# Reading a minibinder interface on a Paenibacillus nitroreductase-domain protein

The starting design was an 83-residue, three-helix minibinder that laid its third helix across a nitroreductase domain-containing protein from Paenibacillus. All structures and binding effects described here were predicted computationally, not measured.

Target sequence: MVGFIKWRRGHLMSYSARPVSENHILELLNVAVWAPNDGMREPWRFIFIGSGNTDMLSELQDQASAYLILVIKEDHDPHKIEEDYGAASCLMQNFRLLAQESMLHVRMTMNDWIYERACTRRFGVHDDERIVAVLEMGYHEQSMEPVKVESTPDLTFELL

Starting binder: MSPENRRTAERVLRRARYLRRRYAGSPEVAARQFIEKLVVRTEALLASDLPEDEVSREVREIARMLAHILMVIDFYGPELEPN

Co-folded model of the target and the binder:
């Protein structure tokens, strides 16, 4: 993998050997996709790469128990590109939060191989589609303790 | 280049330069590098004499790069902030 930038937060997580279930991911996605949706059409689809197939990404991503590739239909209008990425961002945040309930760690990556069509075609990405993000997934070796929320952002609350 | 493509590229450049300033002190080296790459690429486009169809393709790519950076910032927020 020469010439690609891997963007990652500093340290890699250690994942348990527990396999990531395709059906579990589909359950989470069904909720995540519909939670922000008010009936608008959605331009995305998902490619799941589970245990037994993760070596497809070994030279492009860091090691993980599973991967989820978010793909959107290509648009020629830059404003619609921004709208679609904004909706995808909301979806992925919802997905990450739902996954936390199941102790599934989700790491979004920003690797530039996704801009090379020769690379992305190998994963079934069509010519009218683009990869938005690749999520690295795995279960923690121990249950995460519920985190005290100490940084609720400046919340102002008033009753009339 | 067309006025529409120029306006979009100039908007991307203004936003990318803002992000470069905002995150200049970020501990995430790759984020800083990607923002810089977007700035340089957008500057090169605005200075180019490319045919309009090539300009249009490049405008879409820089728009995607900007949207991607903003998505990552939303996802990781506090961890990208300057020290």
């Amino acid at each position: 993998m020469v010439g690609f930038i891997k963007w990652r937060r500093g340290h890699l997580m250690s994942y348990s050997a527990r396999p990531v279930s395709e059906n579990h991911i589909l359950e989470l996605l069904n909720v995540a996709v519909w939670a922000p949706n008010d009936g608008m059409r959605e331009p995305w689809r998902f490619i799941f790469i589970g245990s037994g197939n993760t070596d497809m990404l070994s030279e492009l991503q860091d090691q993980a128990s599973a991967y989820l590739i978010l793909v959107i239909k290509e648009d020629h209008d830059p404003h619609k590109i921004e709208e679609d990425y904004g909706a995808a961002s909301c979806l992925m945040q919802n997905f990450r939060l739902l996954a936390q309930e199941s102790m599934l760690h989700v790491r979004m990556t920003m690797n530039d191989w996704i801009y090379e069509r020769a690379c992305t075609r190998r994963f079934g990405v069509h010519d009218d589609e683009r990869i938005v993000a690749v999520l690295e997934m795995g279960y923690h070796e121990q249950s995460m303790e519920p985190v005290k929320v100490e940084s609720t952002p400046d919340l102002t609350f008033e009753l009339l | 280049m067309s006025p529409e493509n120029r306006r979009t590229a100039e908007r991307v450049l203004r936003r990318a330069r803002y992000l470069r300033r905002r995150y200049a002190g970020s501990p995430e080296v790759a984020a800083r590098q990607f923002i810089e790459k977007l700035v340089v690429r957008t500057e090169a486009l605005l200075a180019s004499d490319l045919p309009e169809d090539e300009v249009s393709r490049e405008v879409r790519e820089i728009a995607r790069m900007l949207a991607h950076i903003l998505m990552v910032i939303d996802f990781y927020g506090p961890e990208l902030e300057p020290n």

The early part of helix 3 met a charged patch, where binder E61 and R64 paired with target R130 and E74, respectively. Further along, binder H68, M71, V72, F75 and Y76 covered a largely hydrophobic surface that included target Y85, M92, M108 and M110. Helix 1 reached target P78 and E82, helix 2 rested against target W7, and the C-terminal loop lay beside target R9.

Each variant was made from the best design up to that point, called the parent, and compared with it.

## Helix 3 and the C-terminal loop

H68→F replaced a binder histidine that lay against target Y85 and M110 and hydrogen-bonded to Y115. Predicted affinity decreased sharply, and the binder could not be placed with confidence. Phenylalanine keeps a flat ring but lacks histidine's nitrogens, so this particular parent may have depended on the hydrogen bond.

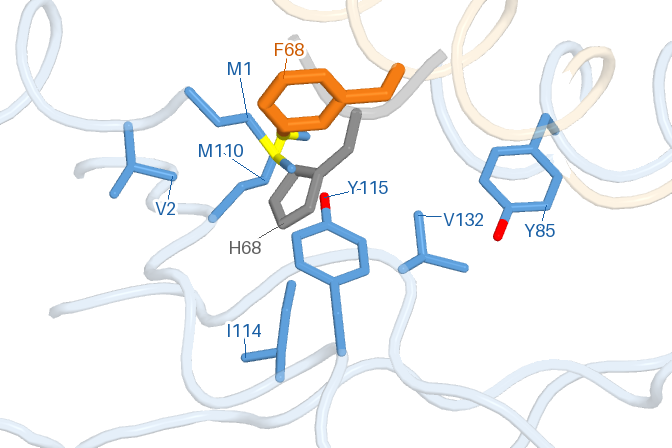
H68→F near target Y85, M110 and Y115, with the old side chain in gray, the new one in orange and target residues in blue. In every panel, a dashed line is a polar contact in that particular model; some don't hold up in repeat predictions, and the text doesn't count them.

L80→E changed a leucine in the binder's C-terminal loop that had no consistent contact with the target. Predicted binding was much weaker, with no reliable docking arrangement. A charge may have been unwelcome near target W7, but the contacts did not explain a loss this large.

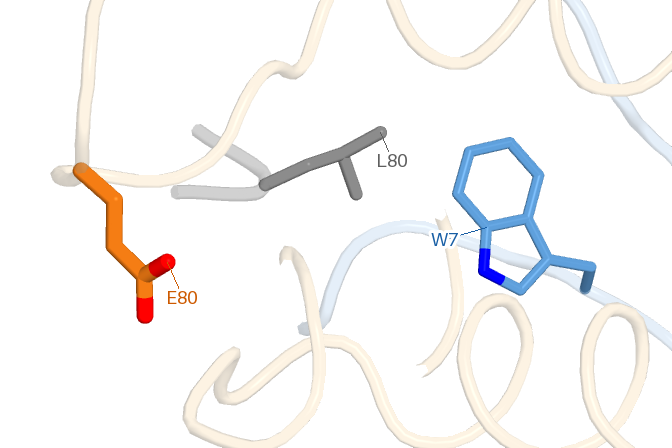
L80→E near target W7, with the variant laid onto the parent's pose.

R64→D reversed the charge of a binder arginine that formed a salt bridge with target E74 and stretched along I81, Y85 and the similarly charged R130. Predicted affinity decreased. The aspartate paired with target R130, while binder E61 lost its own bridge to that residue. New contacts elsewhere, including binder K37 against target D112, apparently did not make up for the arginine's reach and packing.

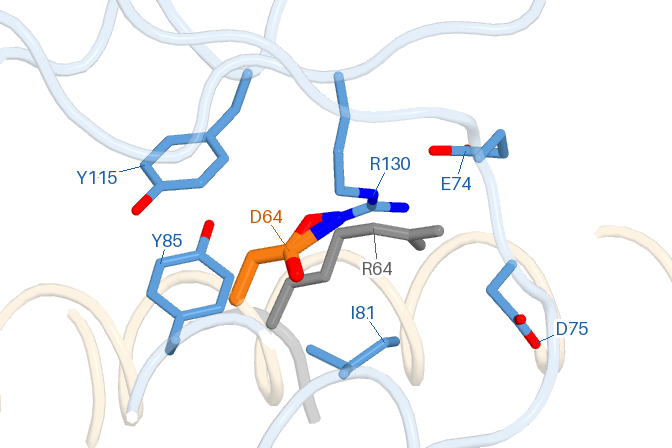
R64→D among target E74, I81, Y85 and R130.

Near the end of helix 3, F75→M replaced a ring that touched target M92, Q93, R96 and M108, at a position with a backbone hydrogen bond to R96. Predicted binding was about the same, and the parent was kept. Methionine lost the R96 interactions but still met the other residues, suggesting that a flexible hydrophobic chain could do much of the ring's work.

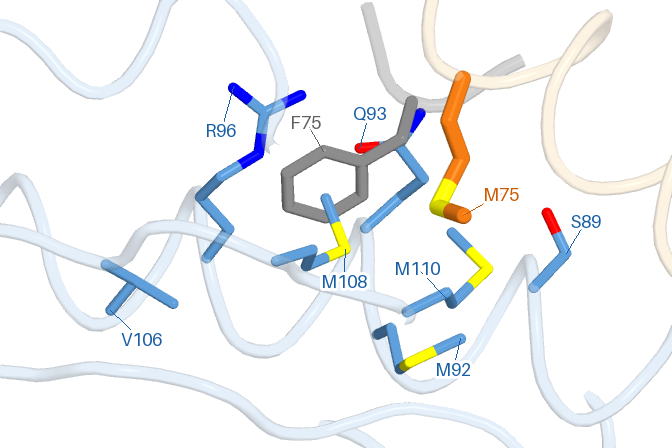
F75→M beside target M92, Q93, R96 and M108.

R15→K + R64→N altered two binder arginines, the first paired with target E82 and the second with target E74. The result was a large decrease in predicted affinity, without a dependable pose. Lysine keeps the positive charge, whereas asparagine gives up both charge and length. That made position 64 the likelier cause, although the mutations were not separated.

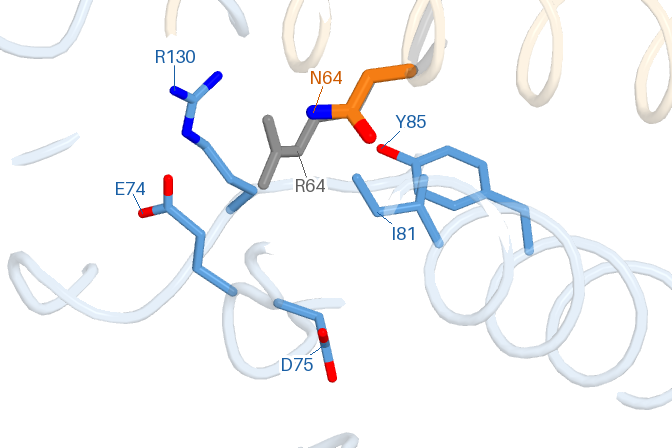
R64→N near target E74, I81, Y85 and R130, with the variant overlaid on the parent's pose.

## The surface around target Y85 and M110

A67→G removed a binder methyl group that rested on target Y85. Predicted affinity increased, and this variant became the parent. Glycine only grazed the tyrosine, and no new contact accounted for the gain. Since glycine usually destabilizes a helix, one possible reading is that extra room beside the ring outweighed that cost.

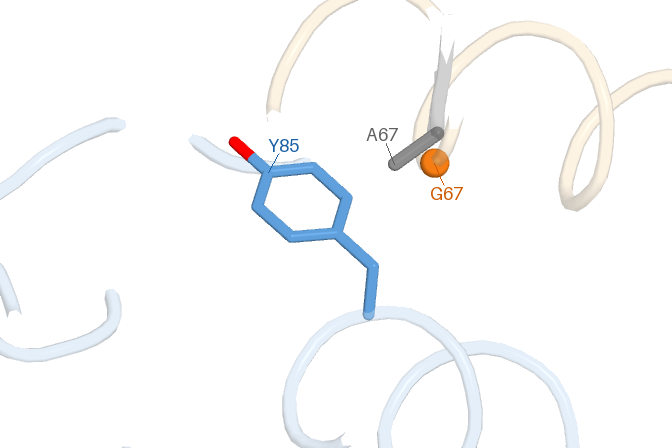
A67→G opposite target Y85.

I69→F enlarged a helix 3 residue that had no regular partner on the target. Predicted binding became far weaker. The phenylalanine found no partner either, so the cause may have been indirect, such as disturbed packing between the binder's own helices.

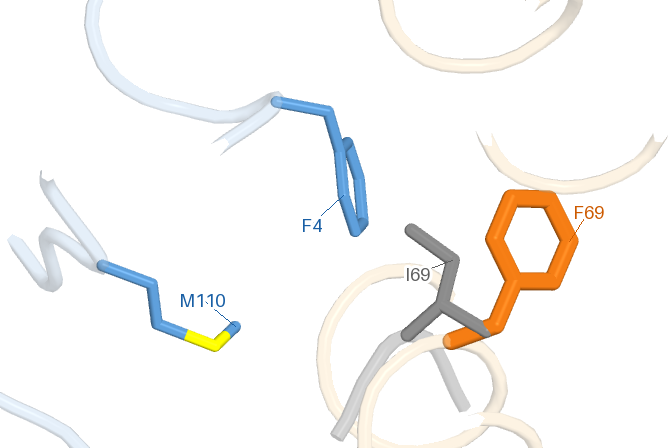
I69→F with target F4 and M110.

H68→Y + F75→Y put tyrosines at two binder positions. The histidine had touched target Y85 and M110 and bonded to Y115, while the phenylalanine had lain against target M92, R96 and M108. Predicted binding was weaker. Binder Y68 reached target F4 but lost the Y115 bond, and binder Y75 met target Q93 but lost M92 and the backbone bond to R96. Either the larger ring at 68 or the added hydroxyl at 75 could have been responsible.

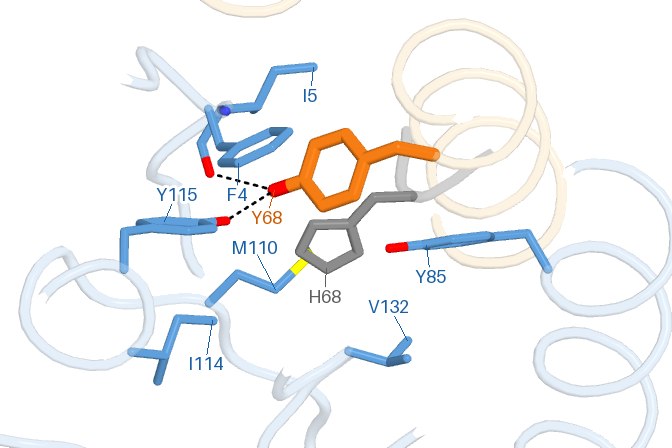
H68→Y among target F4, Y85, M110 and Y115.

## The charged contacts and their hydrophobic neighbors

V29→Q + R64→D combined a change at a helix 2 valine, which made no lasting target contact, with removal of the arginine that bridged to target E74. Predicted affinity fell steeply, and the binder's placement became uncertain. R64→D had already been unfavorable alone. The larger loss here could have reflected the glutamine or the different parent, which now carried G67.

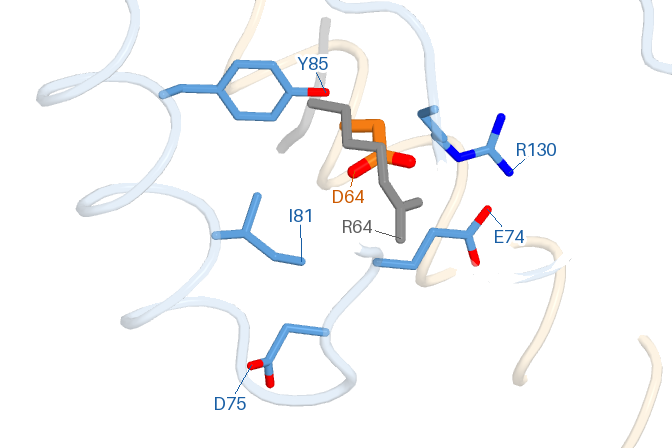
R64→D beside target E74, D75, I81, Y85 and R130.

E79→D shortened a binder loop residue that lay against target R9 and formed a salt bridge with it. Predicted affinity was essentially unchanged, and the mutation was not carried forward. Aspartate still touched the arginine without the bridge, which suggested that this peripheral ion pair contributed little.

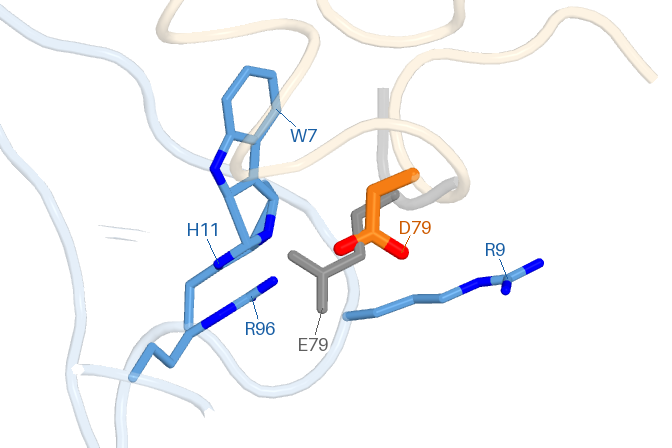
E79→D near target W7, R9 and R96.

E61→W exchanged the binder glutamate paired with target R130 for a bulky, neutral ring. Much weaker predicted binding followed, and no trustworthy pose emerged. The glutamate may have helped offset the repulsion between target R130 and binder R64, though the size of tryptophan could also have been the problem.

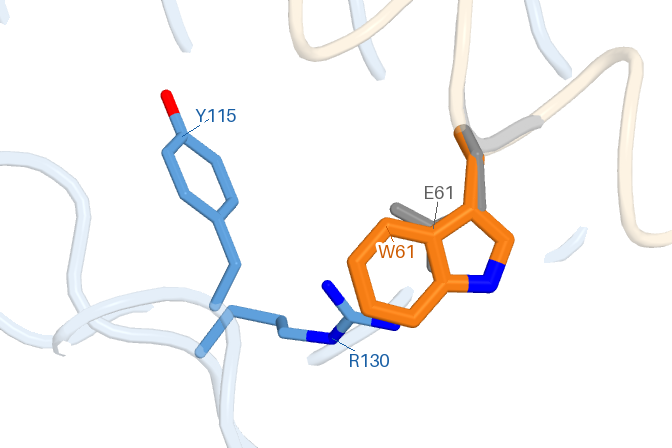
E61→W near target Y115 and R130, with the variant superimposed on the parent's pose.

M71→Q + L80→M changed a binder methionine nestled among target S89, M92, M108 and V132, along with the loop leucine, which in this parent touched target W7. Predicted affinity decreased greatly, leaving the complex poorly defined. Burying a polar amide in that mostly nonpolar pocket would plausibly be costly, but the loop mutation could not be ruled out.

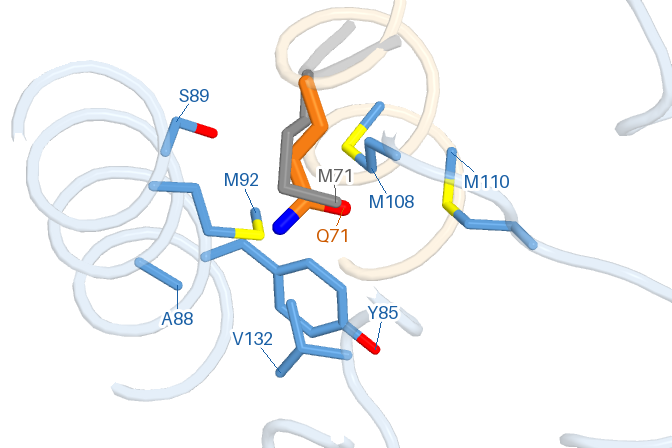
M71→Q among target S89, M92, M108 and V132.

R64→M + L80→V replaced the binder arginine spanning target E74, I81, Y85 and R130, and shortened the leucine on target W7. Predicted binding was far weaker. Methionine lay against target Y85, Y115 and R130 but no longer met E74 or I81, and valine only brushed target R9. A long neutral chain seemed a poor substitute for arginine, although position 80 had also been sensitive on its own.

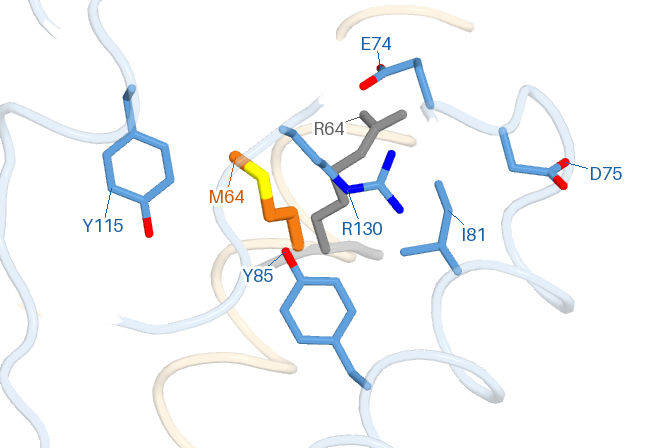
R64→M with target E74, I81, Y85, Y115 and R130.

## Helix 3 and its flanks, from target H76 to W7

A63→V + V72→F enlarged two hydrophobic binder residues, the alanine on target P78 and the valine against target W7 and M110. Predicted binding was stronger, and both mutations passed into the new parent. Binder V63 now met target I81 and E82, while F72 kept the valine's partners and extended to target R8, M108 and T109. Fuller packing was the likely benefit, but neither mutation could be credited separately.

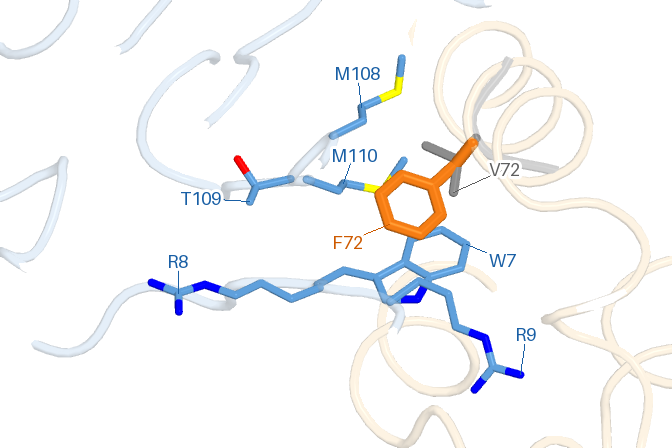
V72→F against target W7, R8, M108, T109 and M110.

A31→L + R60→E changed a helix 2 alanine beside target W7 and a helix 3 arginine lying on target H76 and I81. Predicted affinity increased, so this pair was carried forward too. Binder L31 made only glancing contact with target M110. Binder E60 retained the arginine's packing partners and added a hydrogen bond to target H76, despite sitting near the negatively charged E74. That bond may have helped, although the leucine's share was unknown.

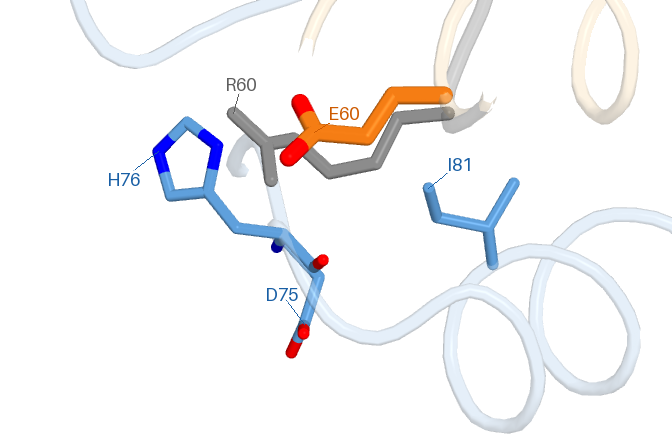
R60→E beside target D75, H76 and I81.

H68→F was then made in this parent, where the binder histidine touched target M110 and bonded to Y115 but no longer lay against Y85. Predicted binding hardly changed, and histidine was retained. The phenylalanine settled against target M108 and M110 without the hydrogen bond. The same mutation had been very damaging in the starting design, so the intervening changes had probably made the interface less dependent on this histidine.

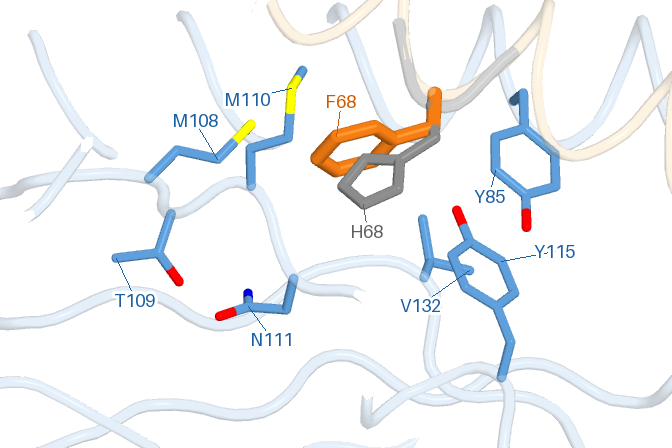
H68→F among target Y85, M108, M110 and Y115.

R11→N + L80→I replaced a helix 1 arginine paired with target E82 and the loop leucine, which by now only skimmed target W7. There was no appreciable change in predicted affinity, and the parent stayed. Neither new residue held a target contact, but binder R15 formed a salt bridge with target E82, perhaps standing in for the lost arginine.

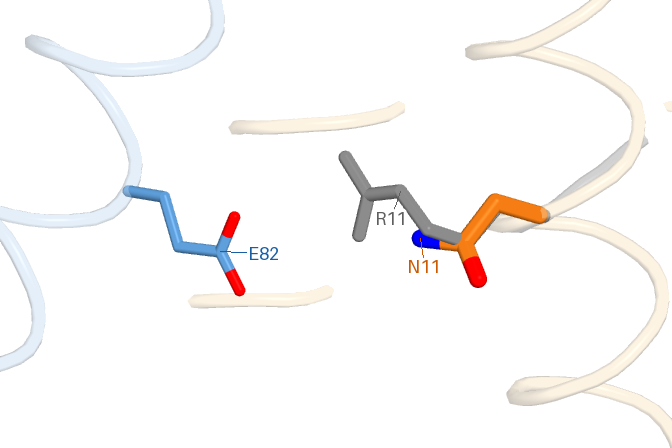
R11→N opposite target E82.

E28→V + H68→L altered a binder loop glutamate resting on target W7 and the histidine that met target M110 and Y115. Predicted affinity dropped sharply, and no convincing arrangement of the complex remained. Leucine offers neither histidine's hydrogen bond nor the flat ring that phenylalanine had preserved. This could explain the difference, but so could the change at position 28.

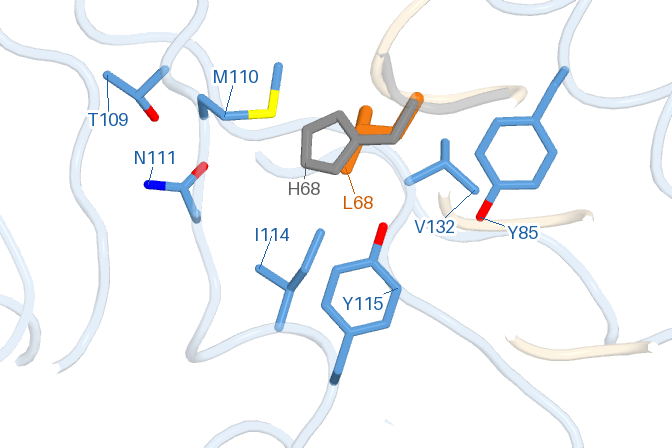
H68→L near target Y85, M110 and Y115, with the variant laid onto the parent's pose.

## The interface as a whole

The best design carried A31→L + R60→E + A63→V + A67→G + V72→F. Its predicted binding was far stronger than that of the starting design, and its interface was modelled with confidence.

Final binder: MSPENRRTAERVLRRARYLRRRYAGSPEVALRQFIEKLVVRTEALLASDLPEDEVSREVEEIVRMLGHILMFIDFYGPELEPN

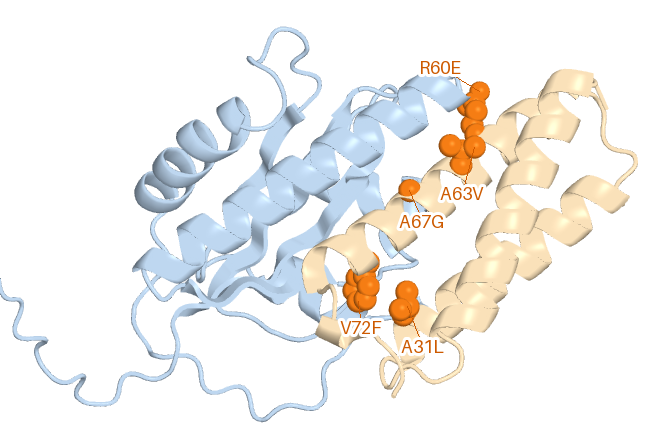
The final complex, with the target in pale blue, the binder in pale orange and side chains that differ from the start as orange spheres.

The predictions favored a helix that matched the target's charged patch at one end and covered its methionine-rich surface at the other. At the charged end, they preferred arginine at binder position 64, long enough to reach target E74 while lying across I81 and Y85, and glutamate at 61 to pair with target R130. Binder E60, facing target H76, and V63, against target I81, each belonged to a favorable pair of mutations.

In the middle, glycine was preferred to alanine at binder position 67, opposite target Y85. Histidine was the safest choice at 68, with phenylalanine tolerated only in the later parent. Beyond it, the favored arrangement was hydrophobic: binder M71 in the pocket by target S89 and V132, F72 across target W7, M108 and M110, and phenylalanine or methionine at 75 against target M92. The outer salt bridges from binder R11 and E79 appeared dispensable in the parents tested.

The predictions argued against removing the charges at binder positions 61 and 64, putting phenylalanine at 69, or placing glutamate at 80. With less certainty, because the mutations came in pairs, they also disfavored a polar residue at 71 and leucine or tyrosine at 68.